The target is the bacterial tRNA threonylcarbamoyladenosine biosynthesis protein TsaE.

Target sequence: MRKEEFISHNQAQTEDIGARLAQALTGGEVLALYGGLGAGKTAFTRGLARGLGIARPVTSPTFTLLHQYKGHLALNHFDVYRLSSVEEAEDIGIDEIMQADGVTVIEWPERVEELLDDKTIVVKIEGSGDEPRVLTVLWP

Starting minibinder sequence: QNHNKIGLVEFGKKSIAIQRAIKNGDDEELKRLIKFFEDLGFEPMVEILKEVLEAKGTPDEKLVLLDEKMIEAKDEIPAYIDFKNQ

This is the structural model for those sequences.
């Protein structure tokens, strides 16, 4: 396990951190993205997508559950906040997608922690309001 | 006013199918998806998908339009989804 910490003062810096992390990705990774509402999870994901060469704007798939993007590597962006069980996540195919060659980002991973393993990259975003965010990345 | 609800998981699967149809330029599949939501009485989705079907642009531009319209309807769409609080 390796730990990296970043401090972000605005959405653009959060995006830049995401873009930097994308440089370490080769495909097949799963990022579990922890953080409260408004912490910057989608801004981080926009940055990650930019680092993967994705030009399409990234939006949170709250009701749609999954948005898929094509870039240098595919990006599978899940928001599982509204799912009530791991079984529902499996029904939409999250486990199959997690094992494919793309990069998978899961917002609200608390709902699907049973599907995560010791290869999962953990990204925690702490902070709220006008205060800086602390991003902690735990590499497997 | 009277409509059938769709389960959250089934809506997610339909959303994935919509995105795939747009990405592939598969207008016939998109029309089948519109019919599916018409049969449910899910009018916000019908209106969104018809607009996307008729829009001009690349698949990526149509996906952006889809995303924008979904955000615009974010307060209406939940009324049609069964979130299944078990």
């Amino acid at each position: 396990m390796r730990k990296e910490e970043f401090i972000s003062h605005n959405q653009a810096q959060t995006e830049d951190i995401g873009a930097r992390l994308a440089q370490a990705l080769t495909g097949g990774e799963v990022l579990a993205l922890y953080g409260g509402l408004g912490a910057g999870k989608t801004a981080f994901t926009r940055g990650l997508a930019r680092g993967l060469g994705i030009a399409r704007p990234v939006t949170s798939p709250t009701f749609t559950l999954l948005h898929q993007y094509k870039g240098h590597l595919a990006l599978n962006h899940f928001d599982v906040y509204r799912l009530s069980s791991v079984e529902e996540a499996e029904d939409i195919g999250i486990d199959e997608i997690m094992q494919a060659d793309g990069v998978t980002v899961i917002e609200w991973p608390e709902r699907v922690e049973e599907l995560l393993d010791d290869k999962t990259i953990v990204v925690k975003i702490e902070g709220s309001g006008d205060e800086p965010r602390v991003l902690t990345v735990l590499w497997p | 006013q009277n409509h059938n609800k769709i389960g959250l998981v089934e809506f997610g699967k339909k959303s994935i199918a919509i995105q795939r149809a747009i990405k592939n330029g598969d207008d016939e599949e998109l029309k089948r998806l519109i019919k599916f939501f018409e049969d449910l009485g899910f009018e916000p989705m019908v209106e969104i998908l018809k607009e996307v079907l008729e829009a001009k642009g690349t698949p990526d531009e149509k996906l952006v339009l889809l995303d924008e319209k979904m955000i615009e309807a974010k307060d209406e769409i939940p009324a049609y989804i069964d979130f299944k609080n078990q």

Every structure and outcome here is a computed prediction, not a measurement.

## Round 1: L8I+I81R

Binder Leu8, in helix 1, rests against target Leu65, Arg82 and Leu83, while loop residue Ile81 grazes target Phe63. The variant is predicted to bind more weakly, so the starting sequence remains the working design. Ile8 keeps the same partners and Arg81 only brushes target Arg82, but binder Lys13 and Val64 each lose an interaction. Isoleucine's branching near the backbone may shift how the helix sits.

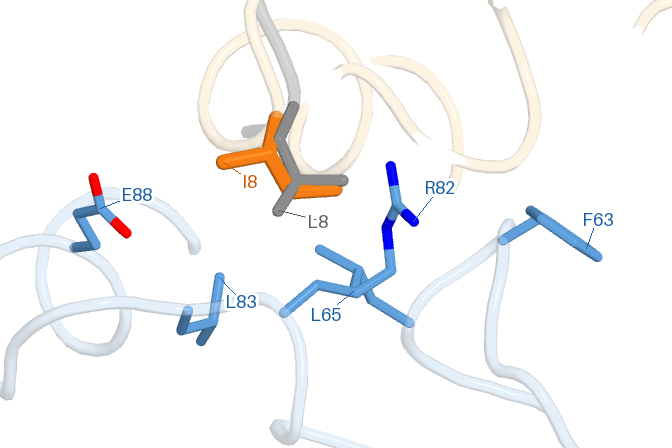
L8I beside target Leu65, Arg82 and Leu83, with the old side chain gray, the new one orange and target residues blue. Here and below, any dashes link polar atoms that lie close in one sampled model; the text follows the consensus of the predictions, so the two can differ.

## Round 2: V9L+F83Y

Binder Val9 in helix 1 meets target Glu88, Asp91 and Ile92; loop residue Phe83 lies against target Phe63 and Arg82. Predicted affinity is lower, and the pair is dropped. Tyr83 retains its partners, but Leu9 loses Ile92 and binder Lys13 loses its hydrogen bond to the Asp91 backbone. The longer leucine may fit less snugly.

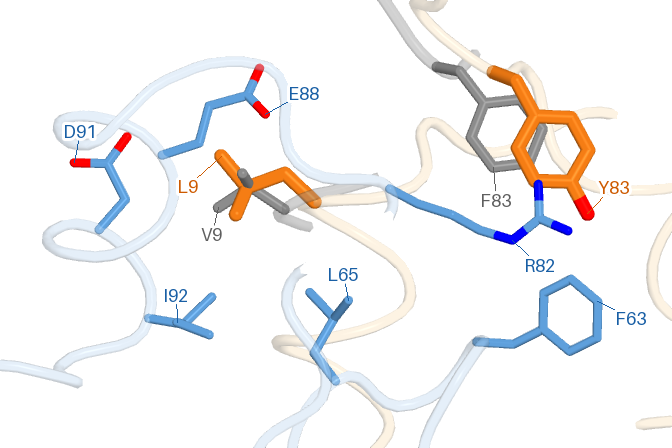
V9L and F83Y with target Phe63, Arg82, Glu88, Asp91 and Ile92.

## Round 3: V46T+E54D

Binder Val46 and Glu54 sit in helix 3 without lasting target contact. The substitutions are predicted to be tolerated, with little change, and are not kept. Neither new residue engages the target, which probably explains the indifference.

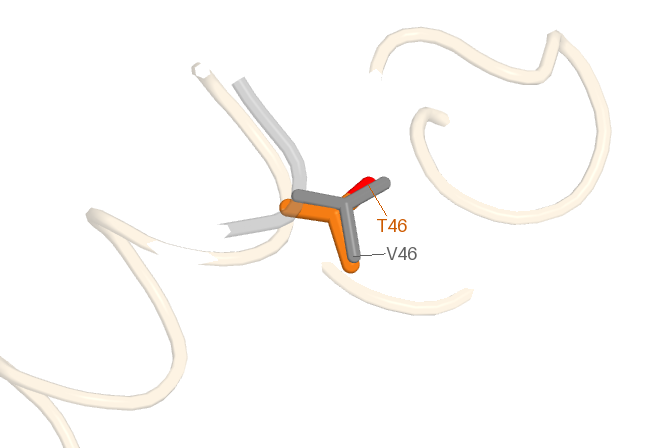
V46T, with no target residue near enough to draw.

## Round 4: R20Q+D67N

Binder Arg20 in helix 1 skims target Gln68, and Asp67 in helix 4 forms a salt bridge with target Arg56. The modelled interaction gets weaker, so the working design stands. Gln20 still skims Gln68, while Asn67 trades the bridge for a hydrogen bond to target His67. A neutral amide is probably a poor replacement for the charge pairing.

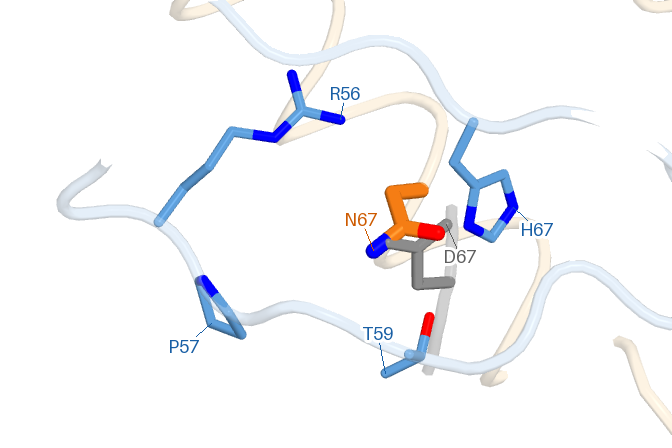
D67N with target Arg56 and His67.

## Round 5: S15G+Q19A

In binder helix 1, Ser15 touches target Thr64, and Gln19 hydrogen-bonds to the backbone of target Leu66 while leaning on neighbouring His67. This pair is predicted to be damaging and is discarded. The variant cannot be placed reliably, leaving its contacts unknown. Alanine lacks the hydrogen-bonding amide and glycine tends to loosen helices, so either could contribute.

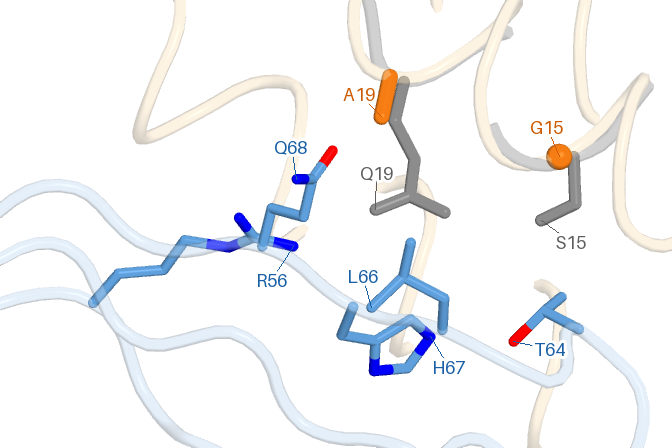
S15G and Q19A with target Thr64, Leu66 and His67.

## Round 6: S15I+Q19L

The same binder residues, facing target Thr64, Leu66 and His67, now become branched hydrophobics. Predicted affinity is lower, and neither is retained. Ile15 makes only glancing contact, and Leu19 meets target Leu66 and Gln68 without the hydrogen bond. Binder Ile16 moves to target Ile92 and Gly93, Arg20 pairs with target Glu96, and Phe11 leaves target Phe63. Losing a polar anchor may let the helix slide.

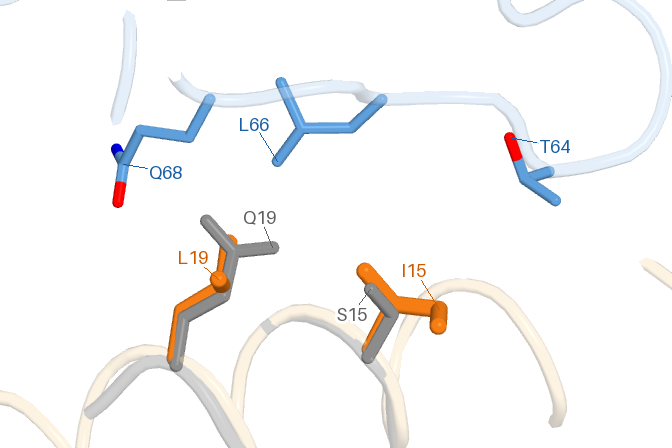
S15I and Q19L near target Thr64, Leu66 and Gln68, with the old binder laid onto the new pose.

## Round 7: Q19Y+P78L

Binder Gln19 bonds to the target's Leu66 backbone, and Pro78 in helix 4 sits against target Phe63. The variant is predicted to bind far more weakly and is set aside. No trustworthy pose emerges to explain this. Tyrosine may be too bulky to reproduce glutamine's bond, though Leu78 could share the blame.

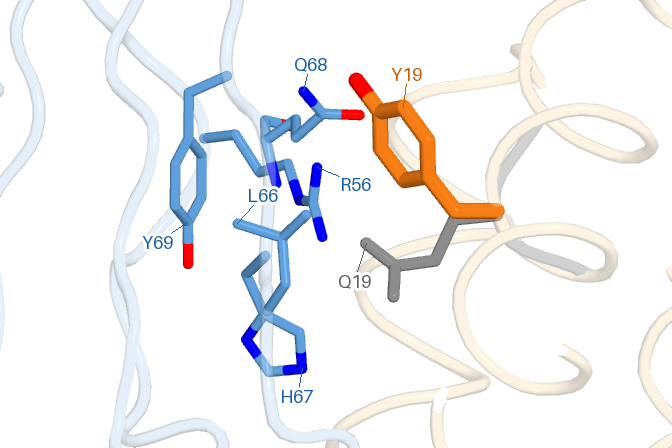
Q19Y laid onto the earlier design's pose, near target Leu66, His67 and Gln68.

## Round 8: L40F+V64T

Binder Leu40 in helix 2 has no persistent target partner; Val64 in helix 4 touches target Pro57. The modelled interaction gets stronger, and this becomes the working design. Thr64 stays on Pro57, Phe40 remains outside the interface, and binder Leu8 gains target Phe63. Threonine may suit this partly polar loop, or phenylalanine may settle the binder's fold, but the contacts cannot decide.

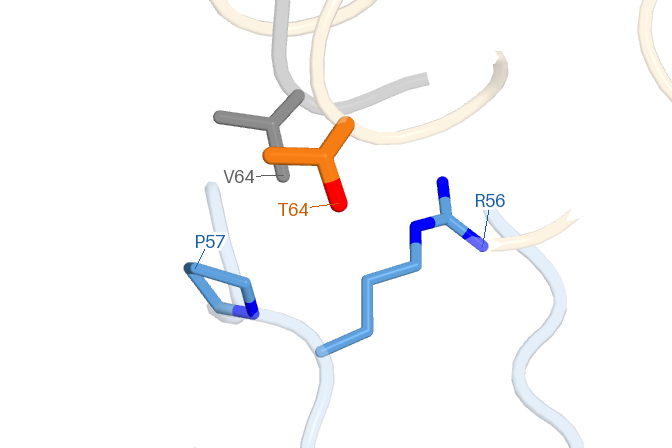
V64T with target Arg56 and Pro57.

## Round 9: E28K+P78E

Binder Glu28 in helix 2 lies outside the interface, whereas Pro78 contacts target Phe63. Predicted affinity is higher, and both substitutions carry forward. Glu78 keeps Phe63 and adds a salt bridge to target Arg82. Binder Lys74 now also reaches Phe63, close to Arg82, while Lys28 stays unengaged. The glutamate plausibly offsets the neighbouring positive charges, although it is not tested alone.

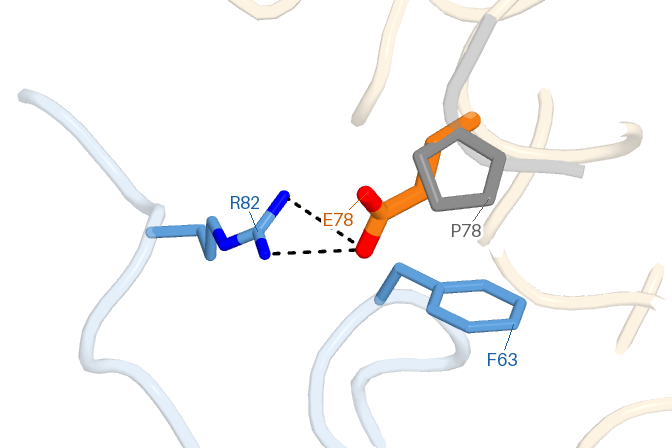
P78E with target Phe63 and Arg82.

## Round 10: E47D+K74R+K84P

Binder Lys74 in helix 4 lies on target Phe63, near the like charge of target Arg82; Glu47 in helix 3 and loop residue Lys84 have no stable partners. Together the substitutions are predicted to be advantageous and join the working design. Arg74 keeps lysine's neighbours and Asp47 stays unengaged. Pro84 meets target Ser84, and binder Asn85 gains hydrogen bonds to the backbones of target Tyr81 and Arg82, though Leu8 loses Phe63. Proline may stiffen the tail into a shape that presents Asn85.

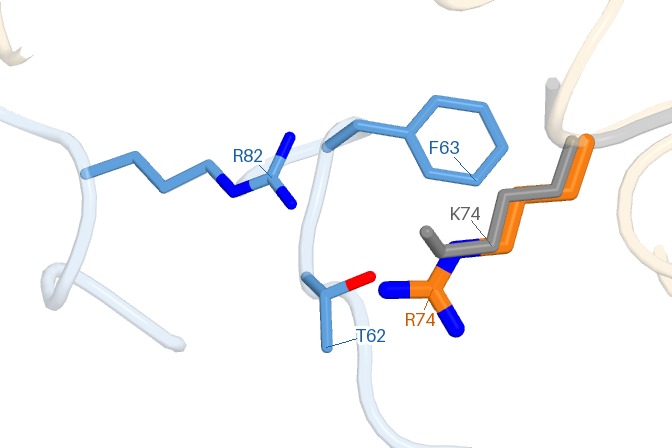
K74R with target Thr62, Phe63 and Arg82.

## Round 11: L8I+M70K+N85F

Binder Leu8 nestles against target Leu65, Arg82 and Leu83, Met70 in helix 4 covers target Phe63 and Thr64, and Asn85 bonds to the target backbone. Predicted affinity is much lower, and the set is rejected. Ile8 loses Arg82, Lys70 hydrogen-bonds to Thr64 but leaves Phe63, and Phe85 gives up the backbone bonds, replacing binder Pro84 against target Ser84. Lost packing and lost tail anchoring probably compound each other.

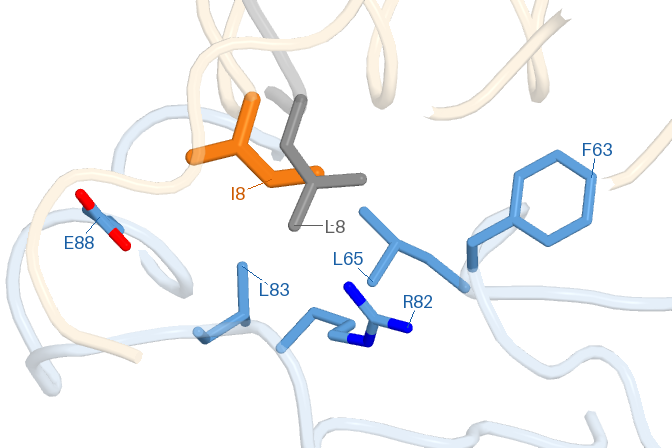
L8I with target Leu65, Arg82 and Leu83.

## Round 12: S15A+M70E+F83I

Binder Ser15 touches target Thr64, Met70 spans target Phe63 and Thr64, and Phe83 adjoins target Phe63 and Arg82. The modelled interaction gets far weaker, so nothing is kept. Ala15 preserves its contact, but Glu70 scarcely reaches its partners, Ile83 loses Phe63, and binder Pro84 leaves target Ser84. Stripping nonpolar cover from the Phe63 ring is a likely cause.

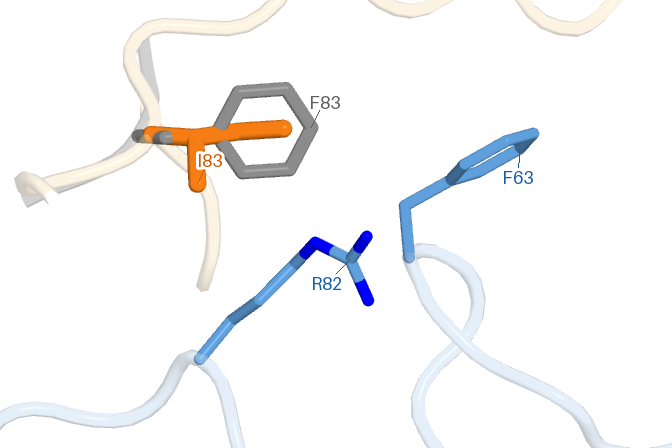
F83I with target Phe63 and Arg82.

## Round 13: L8F+R74K

Binder Leu8, against target Leu65, Arg82 and Leu83, becomes aromatic, while Arg74, on target Phe63, reverts to lysine. The combination is predicted to be severely damaging and is dropped. Phe8 adds Phe63 and Lys74 retains it, but binder Ile81 loses that ring and Asn85 loses its backbone bonds. The larger side chain may crowd out the tail, although the reversion could also matter.

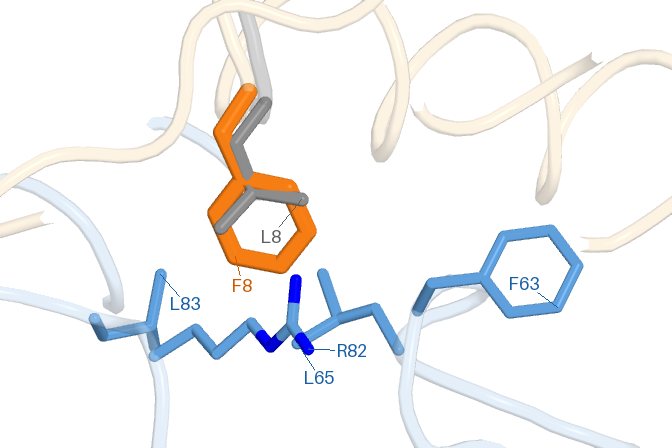
L8F with target Phe63, Leu65, Arg82 and Leu83.

## Round 14: G7P+E54N+E68K

Binder Gly7 in a loop, Glu54 in helix 3 and Glu68 in helix 4 all lack sustained target contact. Predicted affinity is essentially unchanged, and the working design stays. The replacements are equally detached, which likely accounts for the result.

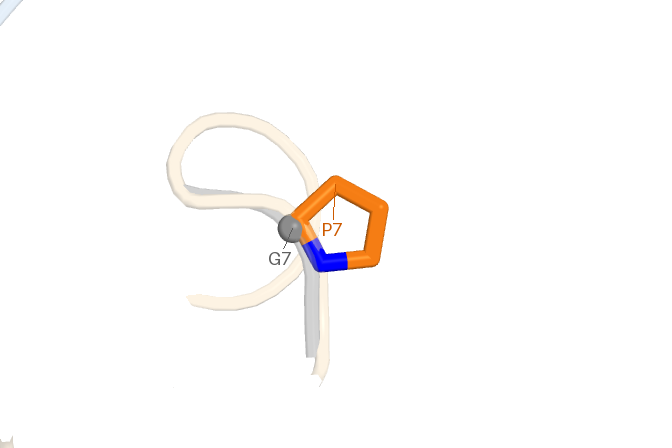
G7P, with no target residue close enough to show.

## Round 15: K13N+P84Q

Binder Lys13 in helix 1 lies along target Asp91 and Ile92, and Pro84 touches target Ser84. This variant is predicted to bind more weakly and is not adopted. Asn13 keeps Ile92 and hydrogen-bonds to the Asp91 backbone, but Gln84 disengages and binder Asn85 loses its bond to target Tyr81. That fits the idea that proline organizes the tail.

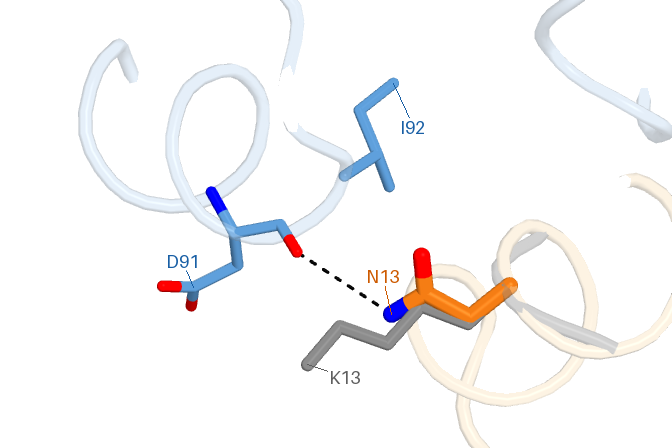
K13N with target Asp91 and Ile92.

## Round 16: G12M+I77T

Binder Gly12 in helix 1 just reaches target Thr64 and Leu65; Ile77 in helix 4 presses on target Phe63. The modelled interaction gets much weaker, and both substitutions are discarded. Met12 contacts target Leu65 and Ile92, and Thr77 keeps Phe63. However, binder Leu8 loses target Leu83, and Phe11 and Ser15 lose target Thr64. Methionine may wedge the helix away where glycine allows a close approach.

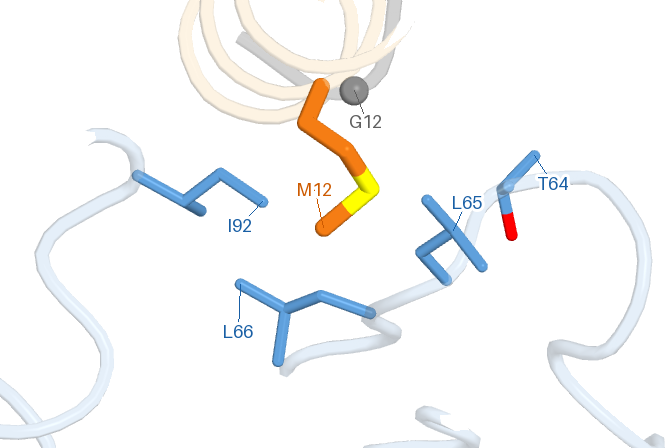
G12M with target Thr64, Leu65, Leu66 and Ile92.

## The final design

The best design comes from round 10 and carries L40F+V64T+E28K+P78E+E47D+K74R+K84P. It is predicted to bind far more tightly than the start, with a confidently modelled interface.

Final sequence: QNHNKIGLVEFGKKSIAIQRAIKNGDDKELKRLIKFFEDFGFEPMVDILKEVLEAKGTPDEKLTLLDEKMIEARDEIEAYIDFPNQ

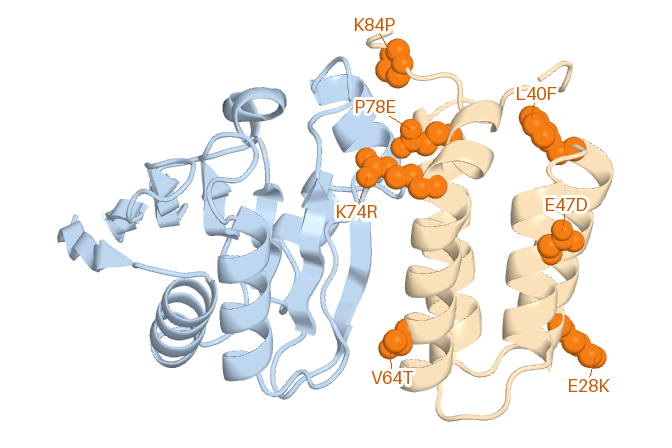
The final complex, with the target pale blue, the binder pale orange and substituted side chains as orange spheres.

## What TsaE wants from a binder

The predictions favor surrounding target Phe63 with nonpolar surface, supplied by binder Phe11, Met70, Ile77, Ile81 and Phe83 and the side-chain stems of Arg74 and Glu78. They also favor acidic partners for the target's arginines: binder Asp67 for Arg56 and Glu78 for Arg82.

Along binder helix 1, the preferred pattern is leucine at 8, compact valine at 9, glycine at 12, small serine at 15 and a glutamine at 19 that bonds to the backbones of target Leu66 and Gln68. In the binder's tail, rigid Pro84 and the amide of Asn85 appear to provide another backbone anchor.

Because substitutions come in groups, these individual preferences are inferences. The predictions argue against added bulk at binder positions 8 and 12, charge at 70, neutralizing Asp67, and removing the amides at 19 and 85. Extra local contact appears to offer little when it displaces these anchors.